Scientist: The target is an acetyltransferase from Neisseriaceae: MQTRIIPLAACPRHIEQLALALHAEWQDFAPWSEMEKIRAYYARCLDGGSLPLAWLAVDGENRLLGSAALKRHDIAELPQYEYWLGDVFVLPEARGRGVGARLIEYALQQAREMALPELYLYTPDVQAVYAKYGWREIETRRHNGEIVSVMRLRLGGREGEAV

The starting binder is a nanobody: EVQLVESGGGVVQPGGSLRLSCAASGFTFSKHLMSWVRQAPGKGPEWVSSIFKKGDIAMYADSVKGRFTISRDNSKNTLYLQMNSLRPEDTALYYCAKDRRGFDGFYRSSQGTLVTVSS

Backbone model:
Amino acid sequence: MQTRIIPLAACPRHIEQLALALHAEWQDFAPWSEMEKIRAYYARCLDGGSLPLAWLAVDGENRLLGSAALKRHDIAELPQYEYWLGDVFVLPEARGRGVGARLIEYALQQAREMALPELYLYTPDVQAVYAKYGWREIETRRHNGEIVSVMRLRLGGREGEAV
Amino acid sequence: EVQLVESGGGVVQPGGSLRLSCAASGFTFSKHLMSWVRQAPGKGPEWVSSIFKKGDIAMYADSVKGRFTISRDNSKNTLYLQMNSLRPEDTALYYCAKDRRGFDGFYRSSQGTLVTVSS
Repeated sequence: MQTRIIPLAACPRHIEQLALALHAEWQDFAPWSEMEKIRAYYARCLDGGSLPLAWLAVDGENRLLGSAALKRHDIAELPQYEYWLGDVFVLPEARGRGVGARLIEYALQQAREMALPELYLYTPDVQAVYAKYGWREIETRRHNGEIVSVMRLRLGGREGEAV
Repeated sequence: EVQLVESGGGVVQPGGSLRLSCAASGFTFSKHLMSWVRQAPGKGPEWVSSIFKKGDIAMYADSVKGRFTISRDNSKNTLYLQMNSLRPEDTALYYCAKDRRGFDGFYRSSQGTLVTVSS
């Protein structure tokens, strides 16, 4: 079956299921510990004109498979790193089907269309996945009680003139 | 280094039962969602079941609901799958998998345990 990537704003009714799934797996991290905070975060993603922006992966029956976001300052103590890929999540029942790759590739396409000069992320244990797309570790640090790699992908900025 | 070692597979008749075990080491077991994944001959991996960190919530593929029960013992770093009312289509190599903090894909053991259901 095919995976479609759609803006969160195109299907805001999935916010509740997404929030429940994220809370269940990430509730020990402060941003995800309370359902109302998660709902408020995704409400900000509906604005459409600025970061944060979120996208959903859905199947042919419009069932939720996963999500990803582009956001600013995902680690507040690192203000020099402005633009981040974050919140990459695939529901347990949808894993192993290439959904994560579709989400990452779509977010990269969006970051390039926005002319972002570079894109950061942090991960505790899937550095090799992101390295395949060209992300490189630039530091390690403790964040939310665990050691993470902070990784950077240089995008080269916007292409000059469209051909 | 993360290690996952599965056991308990075997040959069983349709309608029979098996209990799989997965011994985990090299990570803090109690901080991770754990899953069972199976791979039938000639097919890709299929998610079977997941269980949350505390063991309080479990999820199942539709094909196994009501027949399989996932459980965990965090004091022993062990994951279990009780499989009842087994069917020939349950024949597969079964792996346990550690979560990747919500990320897609499975960390899989190189070993797995084979379940064969045949009459």

How does it sit?

Colleague: Numbering runs sequentially along each chain, not by an antibody scheme. In the binder's CDR3 loop, F103 lies among hydrophobic target residues, while D104 hydrogen-bonds to the backbone of target G96, V99 and G100. Binder L33, W47 and M59 gather around target P92 and E93, and binder F52 and K53 meet the target between A24 and D28. The structures and every effect on binding are computed judgments from a prediction model, not measurements.

Scientist: Binder R101 touches target F29, salt-bridges to E146 and makes a backbone hydrogen bond to W26. What does R101S do?

Colleague: It ranks lower, so the start remains the template, the design that mutations build on. No reliable pose emerges, but serine is probably too short to reach target E146.

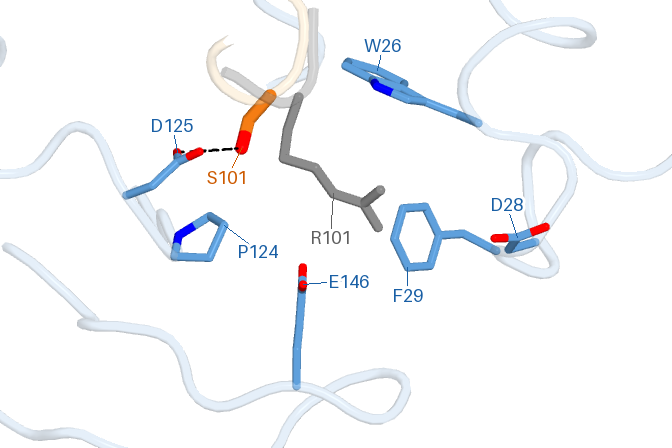
R101S near target W26, F29 and E146, with the old side chain gray, the new one orange and target residues blue. Here and below, any dashes link polar atoms that lie close in one sampled model; only those that persist from model to model count as bonds in the text.

Scientist: Binder R100 rests on target V126. And R100K?

Colleague: It ranks about level and is not kept. Lysine preserves that contact, and its long, positive side chain seems an equivalent substitute.

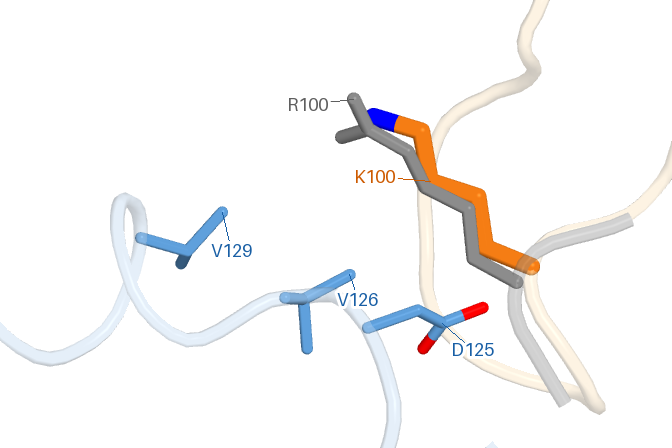
R100K beside target D125, V126 and V129.

Scientist: Back at the arginine facing target W26, F29 and E146, what about R101H?

Colleague: It comes out ahead in the prediction and becomes the template. Histidine keeps the backbone bond, lies against target F29, P124 and E146, and hydrogen-bonds to D125 and E146. A compact polar ring apparently suits this acidic patch.

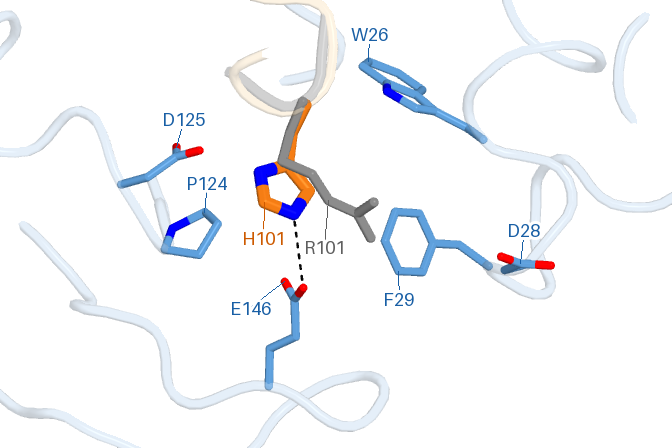
R101H among target W26, F29, P124, D125 and E146.

Scientist: Binder G102 bonds backbone to backbone with target V90. How does G102L fare?

Colleague: It is predicted to bind far worse, and its placement is uncertain. Such close backbone contact probably leaves no room for a side chain.

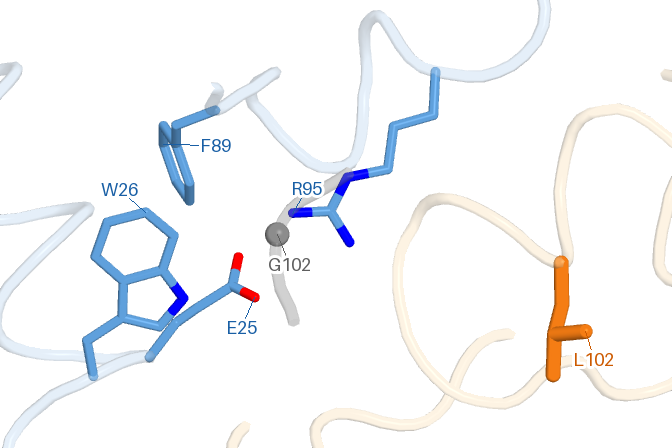
G102L laid onto the earlier pose, near target E25, W26, F89 and R95.

Scientist: Binder L33 contacts target E25 and P92, and binder S50 grazes that proline. What about L33I/S50D?

Colleague: The pair ranks far lower, with no dependable pose. Altered branching or a new acid near target E25 and E93 could be responsible, but the effects cannot be separated.

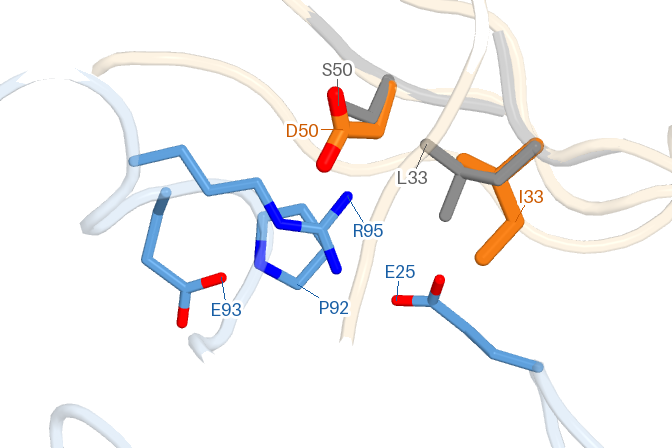
L33I/S50D laid onto the earlier pose, near target E25, P92 and E93.

Scientist: Binder F103 nestles among target V88, I104, V126, V129 and Y130. And F103L?

Colleague: By the model, it is much less likely to bind. Its contacts are unresolved, though the smaller leucine plausibly underfills this hydrophobic pocket.

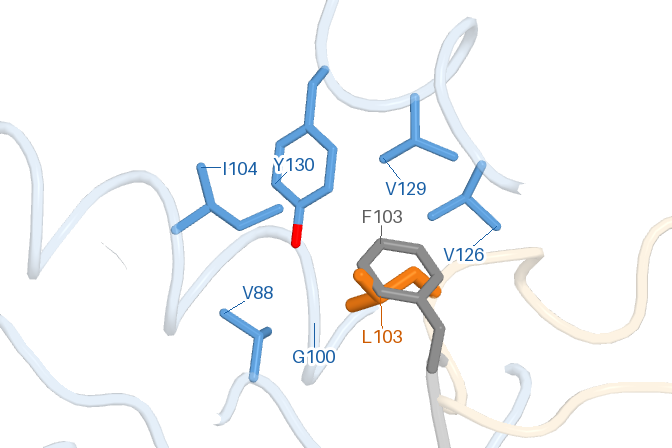
F103L among target V88, I104, V126, V129 and Y130.

Scientist: Binder K53 bonds to the backbone of target E25 and pairs with D28. What does K53Y do?

Colleague: It falls far behind in the prediction and cannot be placed reliably. Losing the positive charge opposite target D28 is a likely cause.

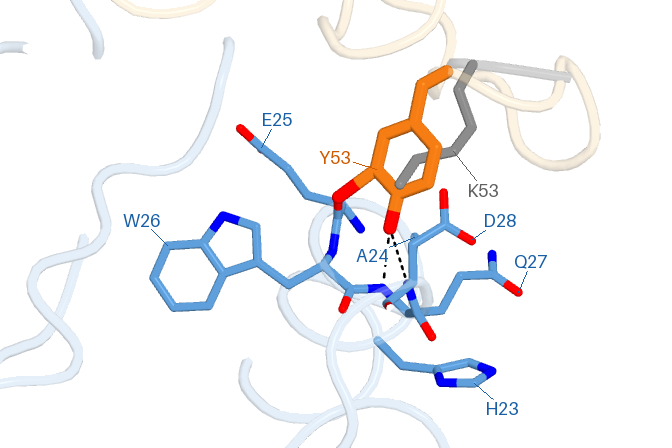
K53Y beside target E25, Q27 and D28.

Scientist: Binder F106 lies against target R95 and G96. What about F106W?

Colleague: It ranks higher and joins H101 in the template. Tryptophan touches the same residues, while binder F52 gains packing with target E25, and binder H101 with target D125. The broader ring may seat the loop better.

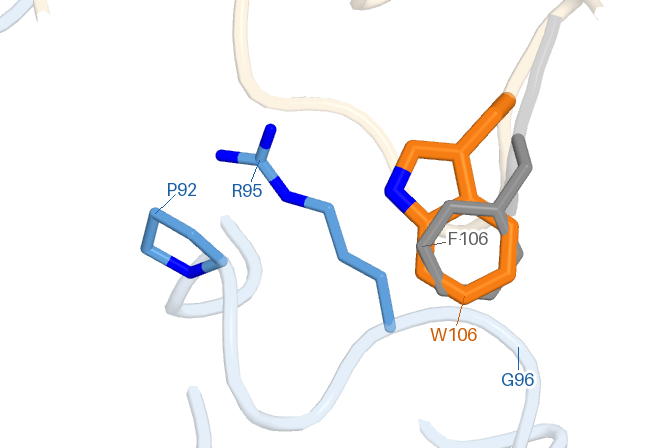
F106W beside target P92, R95 and G96.

Scientist: How does R100E do, at the contact with target V126?

Colleague: It is predicted to bind much worse. That contact survives, and binder F103 trades its contact with target Y130 for a backbone bond to target R95. The likelier trouble is repulsion from nearby target D125.

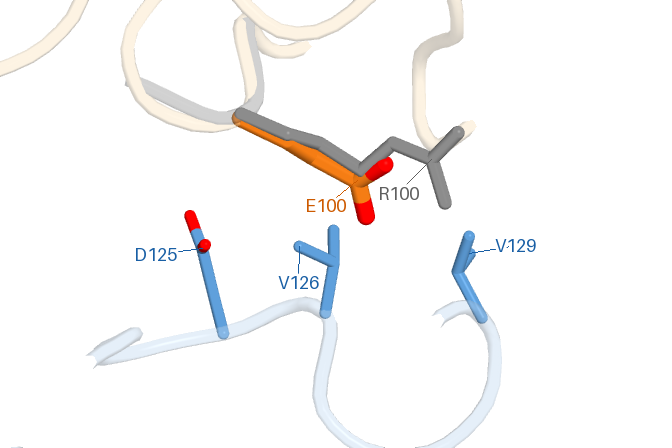
R100E near target D125, V126 and V129.

Scientist: And R100P, replacing the same arginine on target V126?

Colleague: That ranks lower. Proline only brushes target R95, D125 and V126. Binder D99 gains a salt bridge to target R95, but binder D104 loses a bond to target G98. Proline may pack too thinly and reshape the loop.

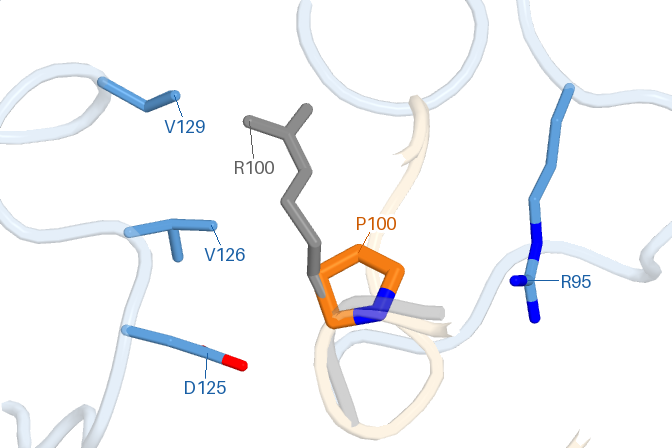
R100P near target R95, D125 and V126.

Scientist: What about L33R, where the binder's leucine meets target E25 and P92?

Colleague: The model finds it far less likely to bind and settles on no pose. Despite the acid nearby, arginine may be too long for this space.

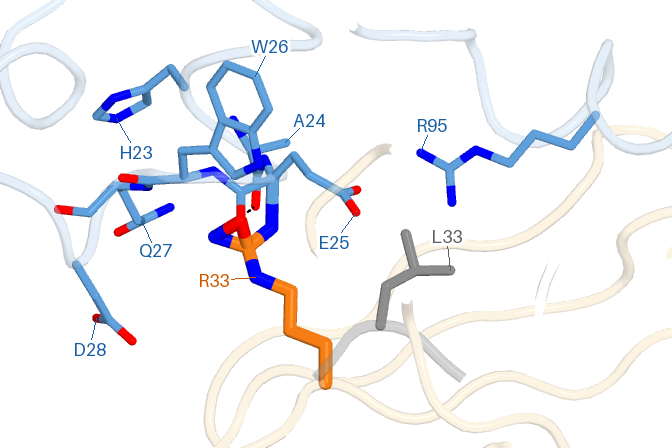
L33R near target A24, E25, D28 and R95.

Scientist: Binder R100 touches target V126, and binder H101 engages target W26, P124, D125 and E146. What does R100P/H101Y give?

Colleague: A design that ranks far lower, without a trustworthy pose. R100P alone costs less, suggesting that tyrosine adds harm, perhaps by being too large to reproduce histidine's hydrogen bonds.

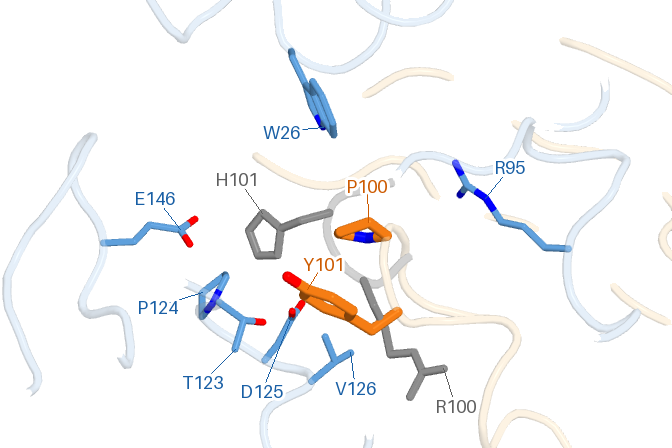
R100P/H101Y laid onto the earlier pose, near target W26, D125, V126 and E146.

Scientist: Binder F52 covers target A24 and E25, while binder G102 bonds to target V90. And F52R/G102K?

Colleague: It comes out far behind in the prediction, its geometry unclear. Crowding at binder position 102 would agree with G102L, but either mutation could contribute.

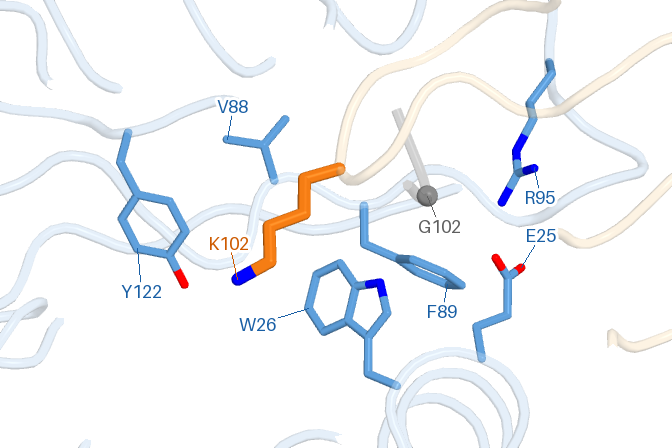
G102K laid onto the earlier pose, near target E25, W26, F89 and Y122.

Scientist: Binder D99 sits near the like charge of target E25, and binder W106 rests on target R95 and G96. What about D99Y/W106D?

Colleague: Predicted binding is far worse, and no firm pose results. Losing the tryptophan's surface, adding tyrosine's bulk, or both could explain it.

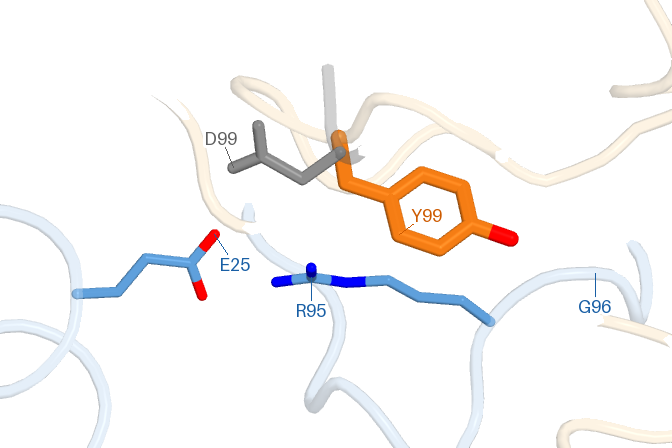
D99Y near target E25, R95 and G96.

Scientist: Binder R100 leans on target V126, and binder F103 occupies the adjoining pocket. How does R100L/F103W fare?

Colleague: It ranks far higher and becomes the template. L100 contacts target D125 and V126. W103 keeps the pocket contacts except target Y130, adds target G100 and makes a backbone bond to R95. Binder D99 also pairs with that arginine, and binder G102 bonds to target E25. Fuller hydrophobic packing is a plausible reason, though neither mutation can be credited alone.

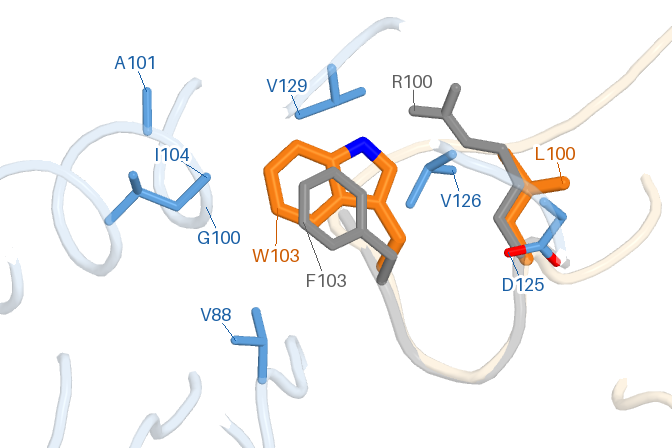
R100L/F103W among target V88, G100, I104, D125, V126 and V129.

Scientist: Binder D99 now salt-bridges to target R95, still close to E25. What does D99Y do alone?

Colleague: It is much less likely to bind, by the model, which gives no clear placement. The salt bridge or aspartate's small size may matter more than the nearby repulsion.

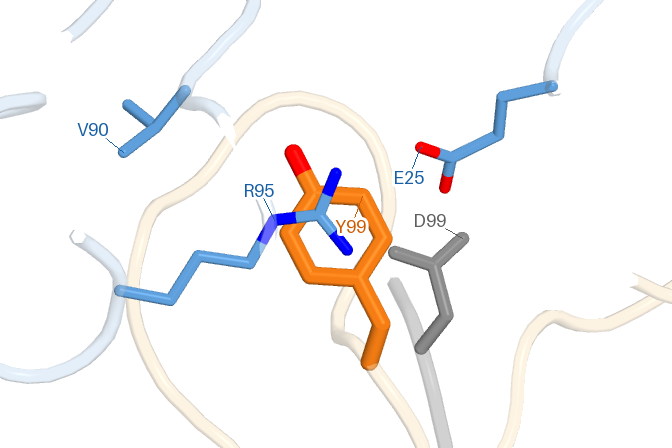
D99Y beside target E25, V90 and R95.

Scientist: The backbone of binder G102 now bonds to target E25 and V90. And G102F?

Colleague: It ranks far lower, with unresolved contacts. As with leucine and lysine there, lack of room is the natural inference.

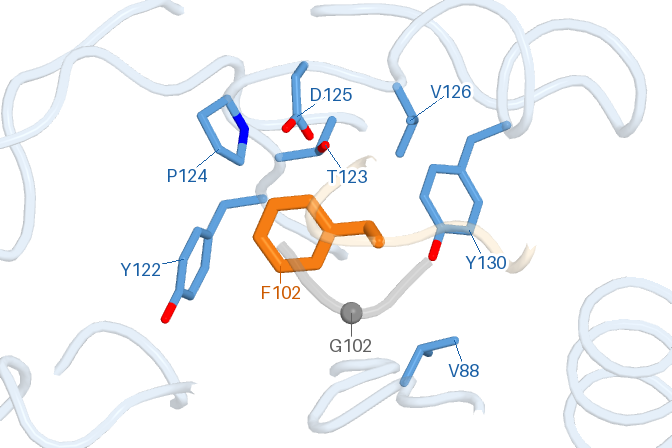
G102F laid onto the earlier pose, near target V88, Y122, P124 and Y130.

Scientist: Binder F52 touches target A24 and E25, and binder L100 touches target D125 and V126. What about F52K/L100R?

Colleague: It is predicted to bind far worse. K52 retains only target A24, while R100 keeps target V126 and bonds to the backbone of D125. Binder D99 loses its salt bridge. That loss and thinner packing may explain the drop, but neither mutation is isolated.

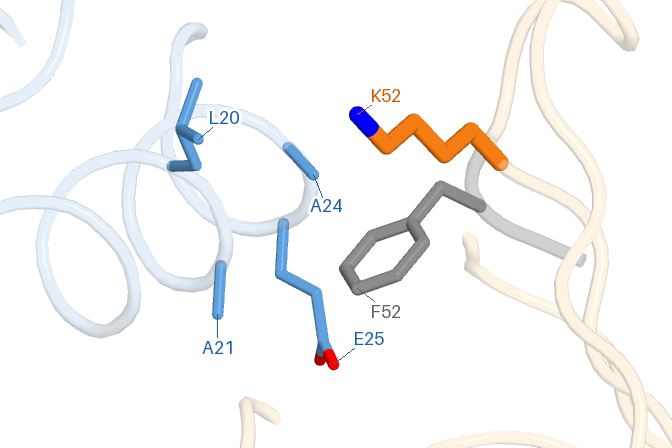
F52K near target L20, A21, A24 and E25.

Scientist: Which design ranks highest overall?

Colleague: R100L/H101 aside from naming, the full change from the start is R100L/R101H/F103W/F106W. It ranks far above the start, with a confidently predicted interface: EVQLVESGGGVVQPGGSLRLSCAASGFTFSKHLMSWVRQAPGKGPEWVSSIFKKGDIAMYADSVKGRFTISRDNSKNTLYLQMNSLRPEDTALYYCAKDLHGWDGWYRSSQGTLVTVSS

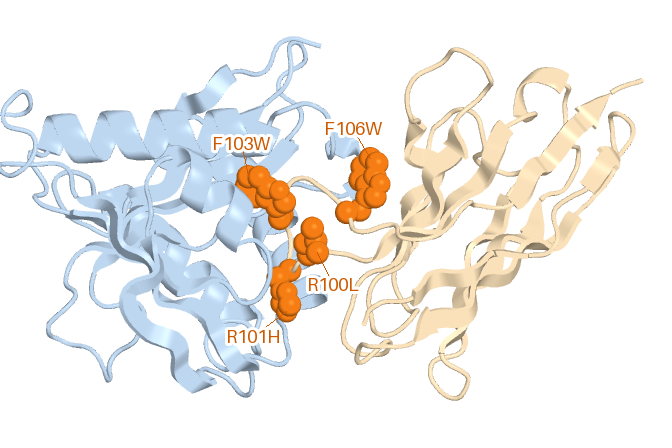
The final complex, with the target pale blue, the binder pale orange and the R100L/R101H/F103W/F106W side chains as orange spheres.

Scientist: So what does this target want from a binder?

Colleague: The predictions favor an interface carried by CDR3. They prefer a large aromatic at binder position 103 for the hydrophobic pocket, best as tryptophan together with leucine at 100. They also favor histidine at 101 for target D125 and E146, glycine at 102 for close backbone contact, and aspartate at 99 and tryptophan at 106 against target R95. Binder D104 bonds to the target's backbone, although no mutation tests it. Outside that loop, they favor a positive residue at binder position 53 opposite target D28, leucine at 33 and, less certainly, phenylalanine at 52.

On the binder, they argue against bulk at 102, a smaller side chain at 103, glutamate or proline at 100, serine and probably tyrosine at 101, arginine at 33, and tyrosine in place of the salt-bridging residues at 53 and 99.